# Nanobody substitutions against a Spirochaetota sigma-70 region 4 domain

The target was the RNA polymerase sigma factor 70 region 4 type 2 domain-containing protein from Spirochaetota.

Target sequence: MDRYSIKEIAEILKIHPKAAKSRLHRAGILPVSYVGQAALYSPDAIEAIRVVRGRGRPKQNKKQSQGC

Starting nanobody, numbered sequentially along the chain: EVQLVESGGGVVQPGGSLRLSCAASGSVSNILLMAWYRQAPGKQRELVALILANGRTSSADSVKGRFTISRVNAKDTVYLQMNSLRPEDTALYYCYMIQGVGGENPSYWGQGTLVTVSS

Predicted structure:
Amino acid sequence: MDRYSIKEIAEILKIHPKAAKSRLHRAGILPVSYVGQAALYSPDAIEAIRVVRGRGRPKQNKKQSQGC
Amino acid sequence: EVQLVESGGGVVQPGGSLRLSCAASGSVSNILLMAWYRQAPGKQRELVALILANGRTSSADSVKGRFTISRVNAKDTVYLQMNSLRPEDTALYYCYMIQGVGGENPSYWGQGTLVTVSS
């Protein structure tokens, strides 16, 4: 199973590495290994951080149309 | 907005082969990643293989050398060629996709196609 650095996850998701690092930390996702100083993550981390998560649960989908 | 439809599952004997297909339809653009996951009864869903937008692939060590993920064209169809099947490969196989949409990365899952390997 391939493992991914924070930089690689950021490239895959088209987000900044700082954002990827912050999302991993906020989600409590730990590295599964290290190569030198580089922390490596399971591919499952990609699904876990593909969107921003707050401290509570995300609400169900909001309507795509805006309310008044 | 995107639907994923898997096909190709079935019952095979150990040592047999199957080819799973996953077709993406709807507002399909900017695919960042497509993958196959599987879930056996009583186990957690696990990643089997993935293919990135740049064509790089990866597969789980348990299936390496036996399963091959591929993407044939820009139509956003992905395949999983499964060779040398074993009873341990019995699972519901799901197609998965991450799409890049205006700075958001929604994901989609198929309903799954059942693969049963039994003698």

All structures and effects on binding described here were computed, not measured.

## CDR3 beside target R50

The predicted binding call for N105V was a loss against the starting design. In the binder's CDR3, N105 had hydrogen-bonded to the backbone of target L13, packed against target R50 and bonded to that arginine through its own main chain. The valine mutant could not be placed on the target with confidence. Valine has no polar side-chain atoms and branches close to the backbone, so it probably could not stand in for the amide. The starting design remained the current lead.

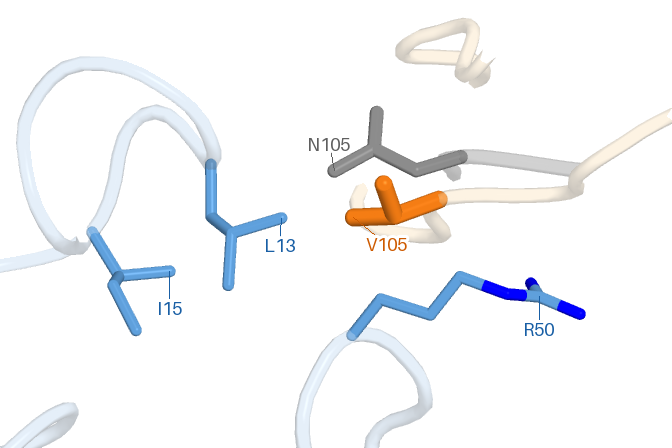
N105V near target L13, I15 and R50, with the old side chain in gray, the new one in orange and target residues in blue. Dashes in these pictures mark polar contacts in a single prediction; some don't hold up in repeat predictions, and the text doesn't count them.

Under S107E, predicted affinity for the target went down. S107, also in CDR3, had formed hydrogen bonds with target E47 and R50 while resting against the arginine, and no reliable pose emerged with glutamate there. An acid might have paired with R50, but it also brought a longer side chain and a like charge close to E47.

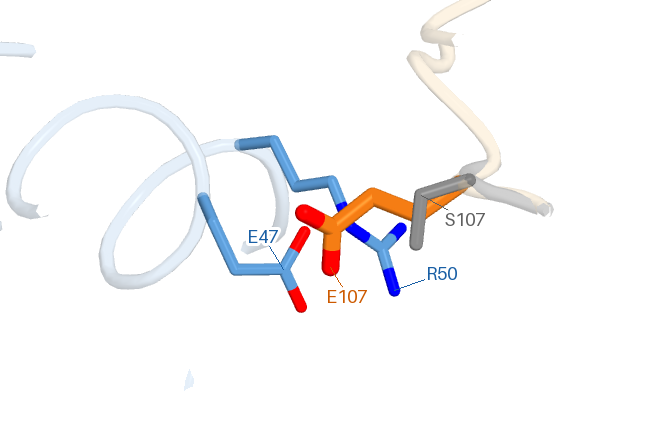
S107E overlaid on the earlier pose, with target E47 and R50.

The modelled effect of N105L on binding was detrimental. Leucine is close to asparagine in size and shape, but it cannot reproduce the side-chain hydrogen bond to the backbone of target L13. The mutant's placement was uncertain, and the loss suggested that shape alone was not enough at this position.

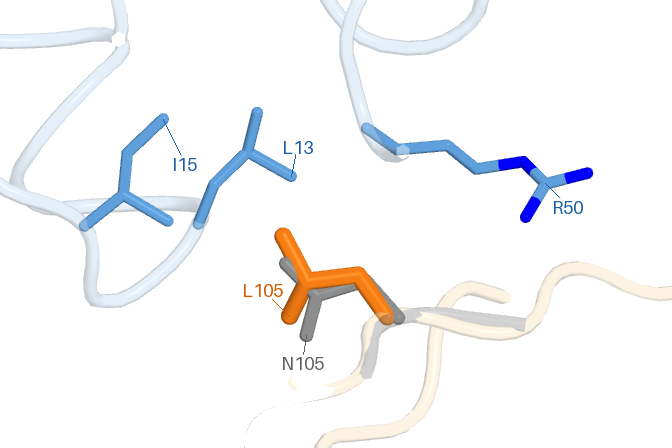
N105L overlaid on the earlier pose, with target L13, I15 and R50.

After S107G, the binder showed a predicted gain in affinity over the current lead. The serine's hydrogen bonds to target E47 and R50 disappeared, and glycine only grazed R50. However, binder Y96, already bonded to E47, gained a hydrogen bond to R50. Removing the side chain may have let the arginine settle toward the tyrosine, which would explain how giving up direct contacts could help. This mutant became the current lead.

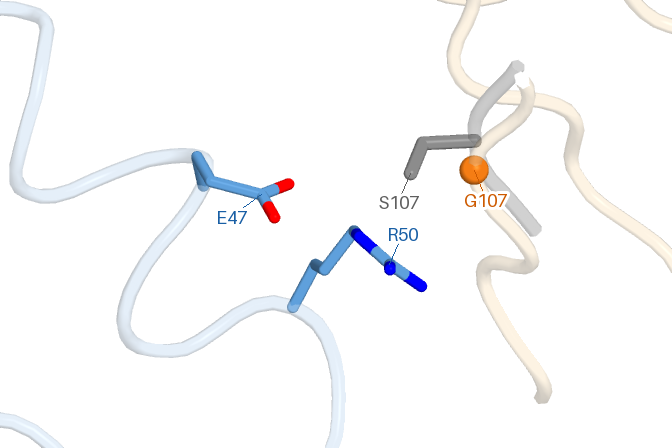
S107G with target E47 and R50.

## CDR1, CDR2 and the patch around target I12 and L13

For L32W, predicted binding deteriorated sharply relative to the current lead. L32 in the binder's CDR1 had packed against target L13 and K14, whose long aliphatic stem can serve as a nonpolar surface. With tryptophan, the complex had no dependable arrangement. The rigid indole was probably too large for a site that leucine fitted.

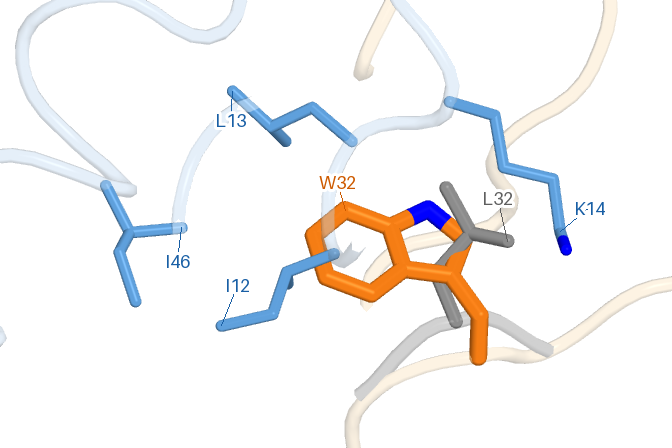
L32W overlaid on the earlier pose, with target I12, L13, K14 and I46.

The computed outcome of N54S for engagement of the target was an improvement. Neither asparagine nor serine at this CDR2 position made a lasting contact with the target. The contact that appeared lay in another loop, where binder N105 gained a hydrogen bond to the backbone of target R50. An indirect effect on loop shape or docking was possible, but the local contacts did not explain the gain. N54S joined S107G in the current lead.

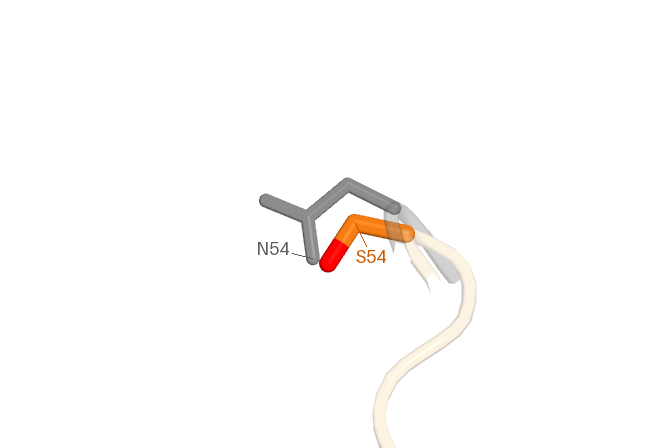
N54S, with no target residue close enough to be drawn.

The predicted binding call for R56D was a heavy loss. In the current lead, R56 in CDR2 formed salt bridges with target D2 and E8 and lay against target Y4. The aspartate mutant had no well-defined pose. It replaced a long, positive side chain with a short, negative one, which likely gave up both the charge pairing and the packing, and may have been repelled by the target's acids.

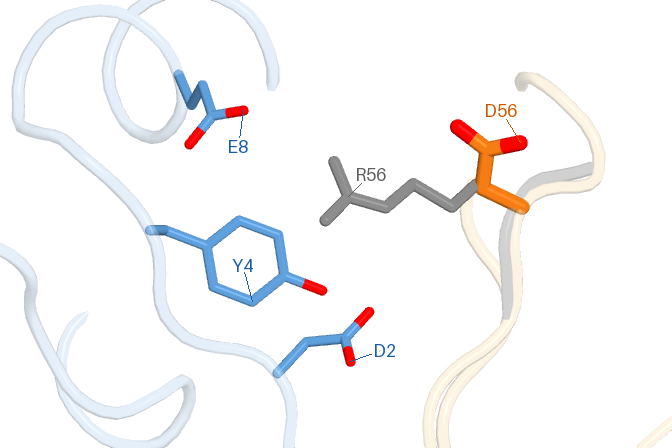
R56D overlaid on the earlier pose, with target D2, Y4 and E8.

Under I98Q, modelled affinity fell steeply. I98 in the binder's CDR3 had packed against target L13 and R50, and its replacement left the docking unresolved. Isoleucine suits both a leucine and the hydrocarbon part of an arginine. Glutamine probably brought a flexible, polar group into a spot where it could not make up for shedding water.

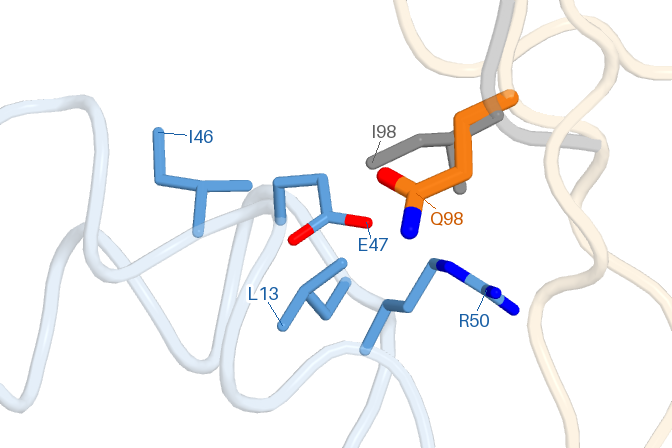
I98Q overlaid on the earlier pose, with target L13, I46, E47 and R50.

The predicted effect of L32I on binding was unfavorable. The isoleucine packed against target I12, where leucine had met L13 and K14, and binder I98 also lost touch with L13. In CDR2, binder L52 picked up target Y4, while binder S58 exchanged its hydrogen bond to the backbone of target D2 for bonds to the D2 side chain and Y4. Moving the branch point by one carbon apparently shifted the whole fit. Together with L32W, this suggested that the position depended on leucine's shape as well as its nonpolar character.

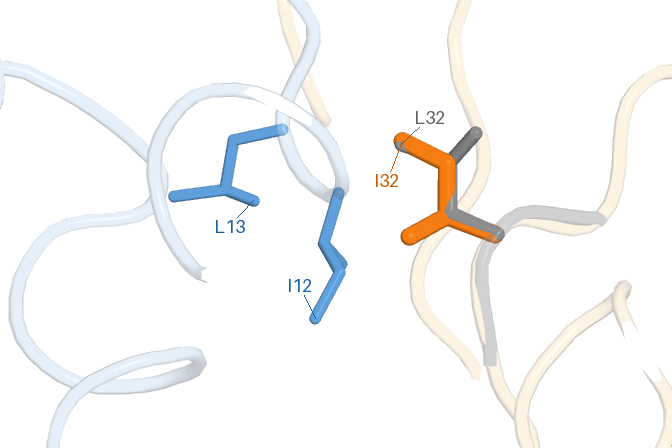
L32I with target I12 and L13, the old binder overlaid on the new pose.

After L52M, the binder showed a large predicted loss in affinity relative to the current lead. L52 in CDR2 had sat against target I12, on the helix preceding K14, and the methionine mutant gave no trustworthy pose. Methionine is also hydrophobic, but its longer, unbranched chain may have made a poorer match for the isoleucine.

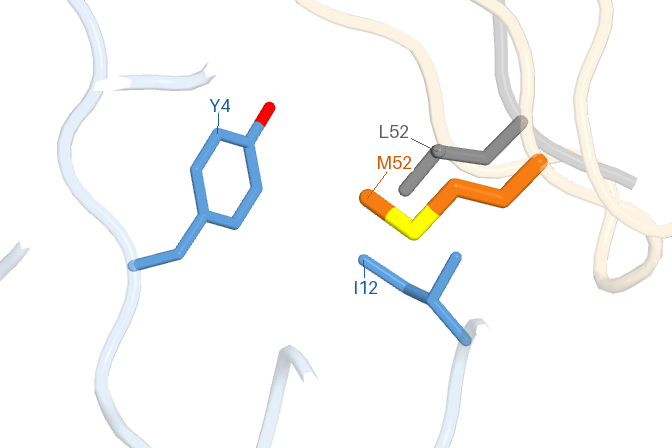
L52M with target Y4 and I12.

For L52F, computed binding also deteriorated greatly. Where leucine had packed against target I12, the aromatic mutant could not be positioned reliably. With both a flexible chain and a flat ring disfavored, the likeliest reading was that this site suited a compact, branched aliphatic group.

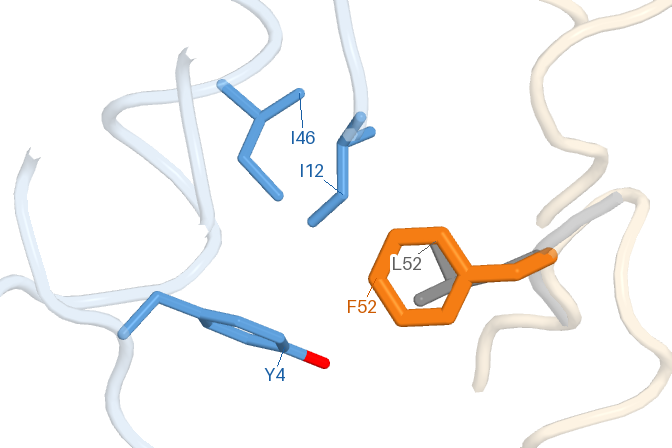
L52F overlaid on the earlier pose, with target Y4, I12 and I46.

## The target's N-terminus and the R50 flank

The modelled outcome of S59F for engagement of the target was a loss. Serine at this CDR2 position only brushed target M1, and phenylalanine did no more. Next door, binder S58 lost its hydrogen bond to the backbone of target D2 and bonded to the D2 side chain and target Y4 instead. The ring thus added no useful packing and may have disturbed its neighbor. The same exchange at S58 had accompanied L32I, though neither mutant showed that it caused the loss.

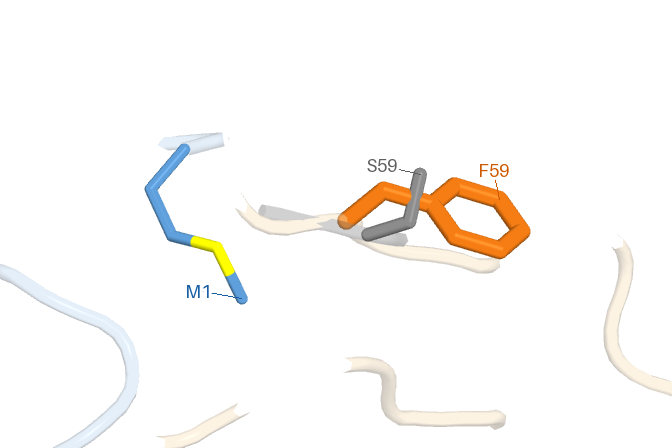
S59F with target M1.

The predicted binding call for N105L, now made in the lead carrying N54S and S107G, was again a loss. This time the contacts could be compared. Leucine packed against target L13 and R50 and kept the main-chain hydrogen bond to R50, but the asparagine's side-chain bonds to the backbones of L13 and R50 were gone. The extra nonpolar contact apparently did not compensate for leaving those backbone groups without their partner.

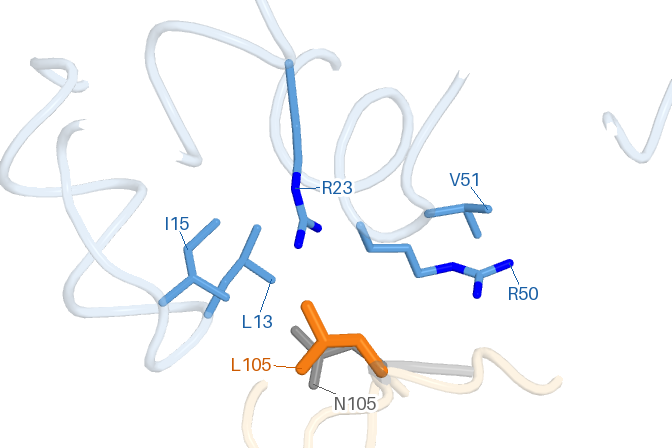
N105L with target L13, I15, R23, R50 and V51.

Under R56W, predicted affinity dropped sharply. The arginine's salt bridges to target D2 and E8 and its contact with target Y4 gave way to an uncertain pose. Tryptophan could in principle pack on a tyrosine, but it carries no charge. Since a neutral residue and an acidic one both fared badly, the long reach and positive charge of arginine were probably what mattered.

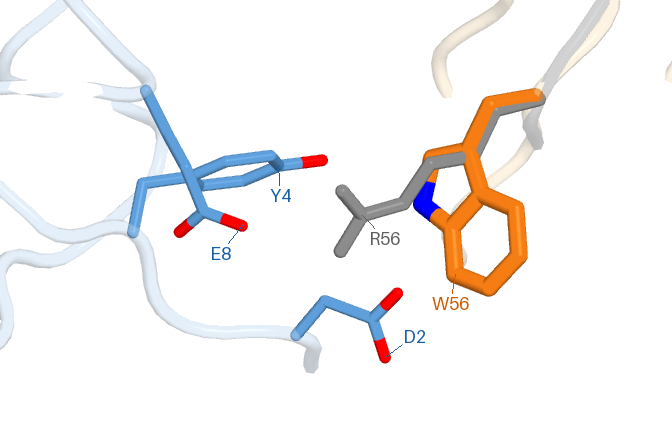
R56W overlaid on the earlier pose, with target D2, Y4 and E8.

The computed effect of G107Y on binding was strongly detrimental. Glycine had made only glancing contact with target R50, and with tyrosine no convincing complex formed. The ring likely crowded the area where binder Y96 met target E47 and R50. This agreed with the earlier mutants at this position, where enlarging serine hurt and removing its side chain helped.

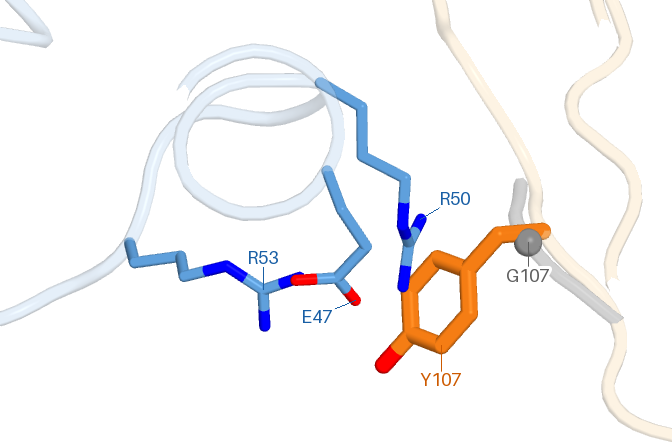
G107Y overlaid on the earlier pose, with target E47, R50 and R53.

After S58N, the binder showed a predicted gain in affinity over the current lead. Asparagine kept the serine's packing on target D2 and its hydrogen bond to the D2 backbone, and added packing on target M1 and a hydrogen bond to target Y4. Framework residue K64 of the binder gained a salt bridge with D2, while binder R56 lost its own to D2 and binder L50 lost contact with target P43. The amide seemed able to hold the D2 backbone and Y4 at once, whereas serine had reached Y4 only in mutants that let go of that backbone. S58N was carried into the current lead.

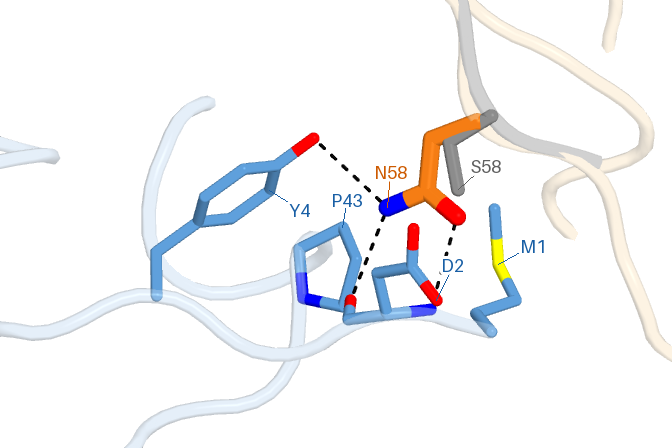
S58N with target M1, D2, Y4 and P43, the old binder overlaid on the new pose.

For N58M, predicted binding deteriorated severely relative to the new lead. Asparagine had packed against target M1 and D2 and hydrogen-bonded to the D2 backbone and Y4, while the methionine mutant yielded no credible placement. Serine and asparagine are both short and polar, so methionine's greater length and poor hydrogen bonding were the likely problems.

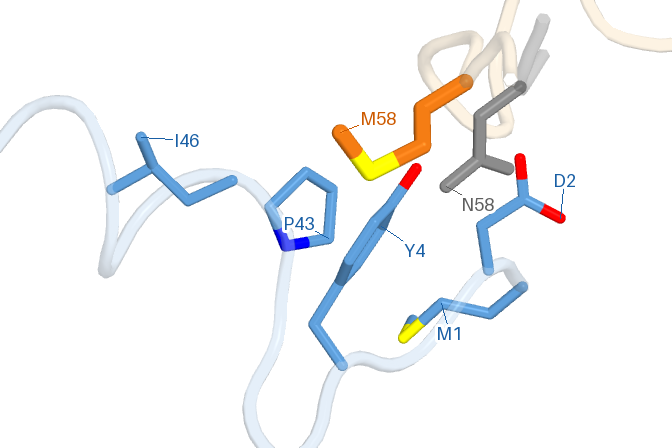
N58M with target M1, D2, Y4, P43 and I46.

The predicted outcome of N105W for engagement of the target was a large loss. Tryptophan retained a hydrogen bond to the backbone of target L13 and the main-chain bond to target R50, and it packed against target L13, I15 and R50. The side-chain bond to the R50 backbone was lost, but the contacts alone did not account for so large a drop. Taken with valine and leucine, the result suggested that the site preferred a small amide to any added hydrophobic surface.

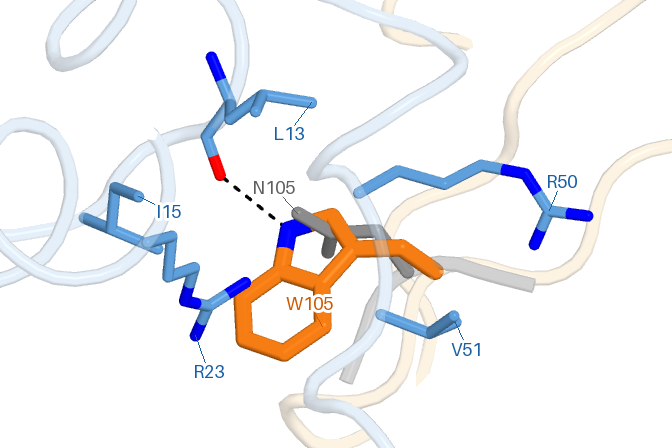
N105W with target L13, I15, R23, R50 and V51.

## The whole interface

The best design carried N54S, S58N and S107G. It was predicted to bind far better than the starting nanobody, and its interface was modelled with moderate confidence.

Final nanobody: EVQLVESGGGVVQPGGSLRLSCAASGSVSNILLMAWYRQAPGKQRELVALILASGRTNSADSVKGRFTISRVNAKDTVYLQMNSLRPEDTALYYCYMIQGVGGENPGYWGQGTLVTVSS

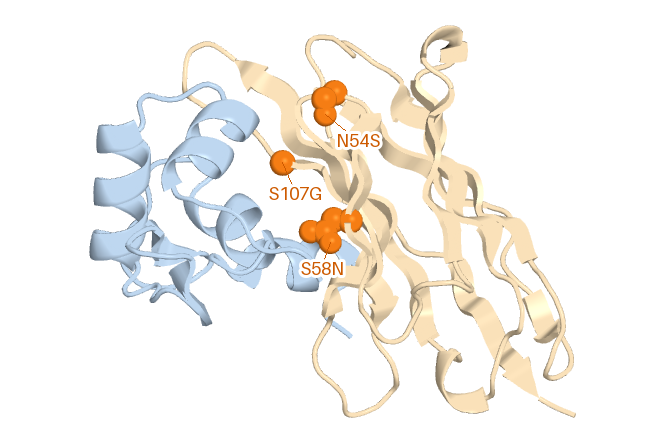
The whole final complex, with the target in pale blue, the binder in pale orange and the side chains that differ from the start as orange spheres.

Against target I12, L13, K14 and the stem of R50, the predictions favored branched aliphatic side chains on the binder: leucine at 32 and 52 and isoleucine at 98. Around target R50, they favored asparagine at binder 105 to bond to the L13 and R50 backbones, and glycine at 107, which seemed to leave room for binder Y96 to engage target E47 and R50.

Toward the target's N-terminus, they favored arginine at binder 56, paired with target E8, and asparagine at 58, linking the target's D2 backbone and Y4. Binder framework residues supported this region, with L47, A60 and D61 on target M1 and K64 on target D2, although none was varied. Serine was preferred to asparagine at binder 54, for no clear structural reason.

The predictions argued against aromatic rings at binder 32, 52, 56, 59, 105 and 107, acids at 56 and 107, glutamine at 98, and hydrophobic replacements for the amides at 58 and 105. Even the conservative L32I and L52M were disfavored, so the modelled interface appeared to reward exact shape and well-placed polar groups over added bulk.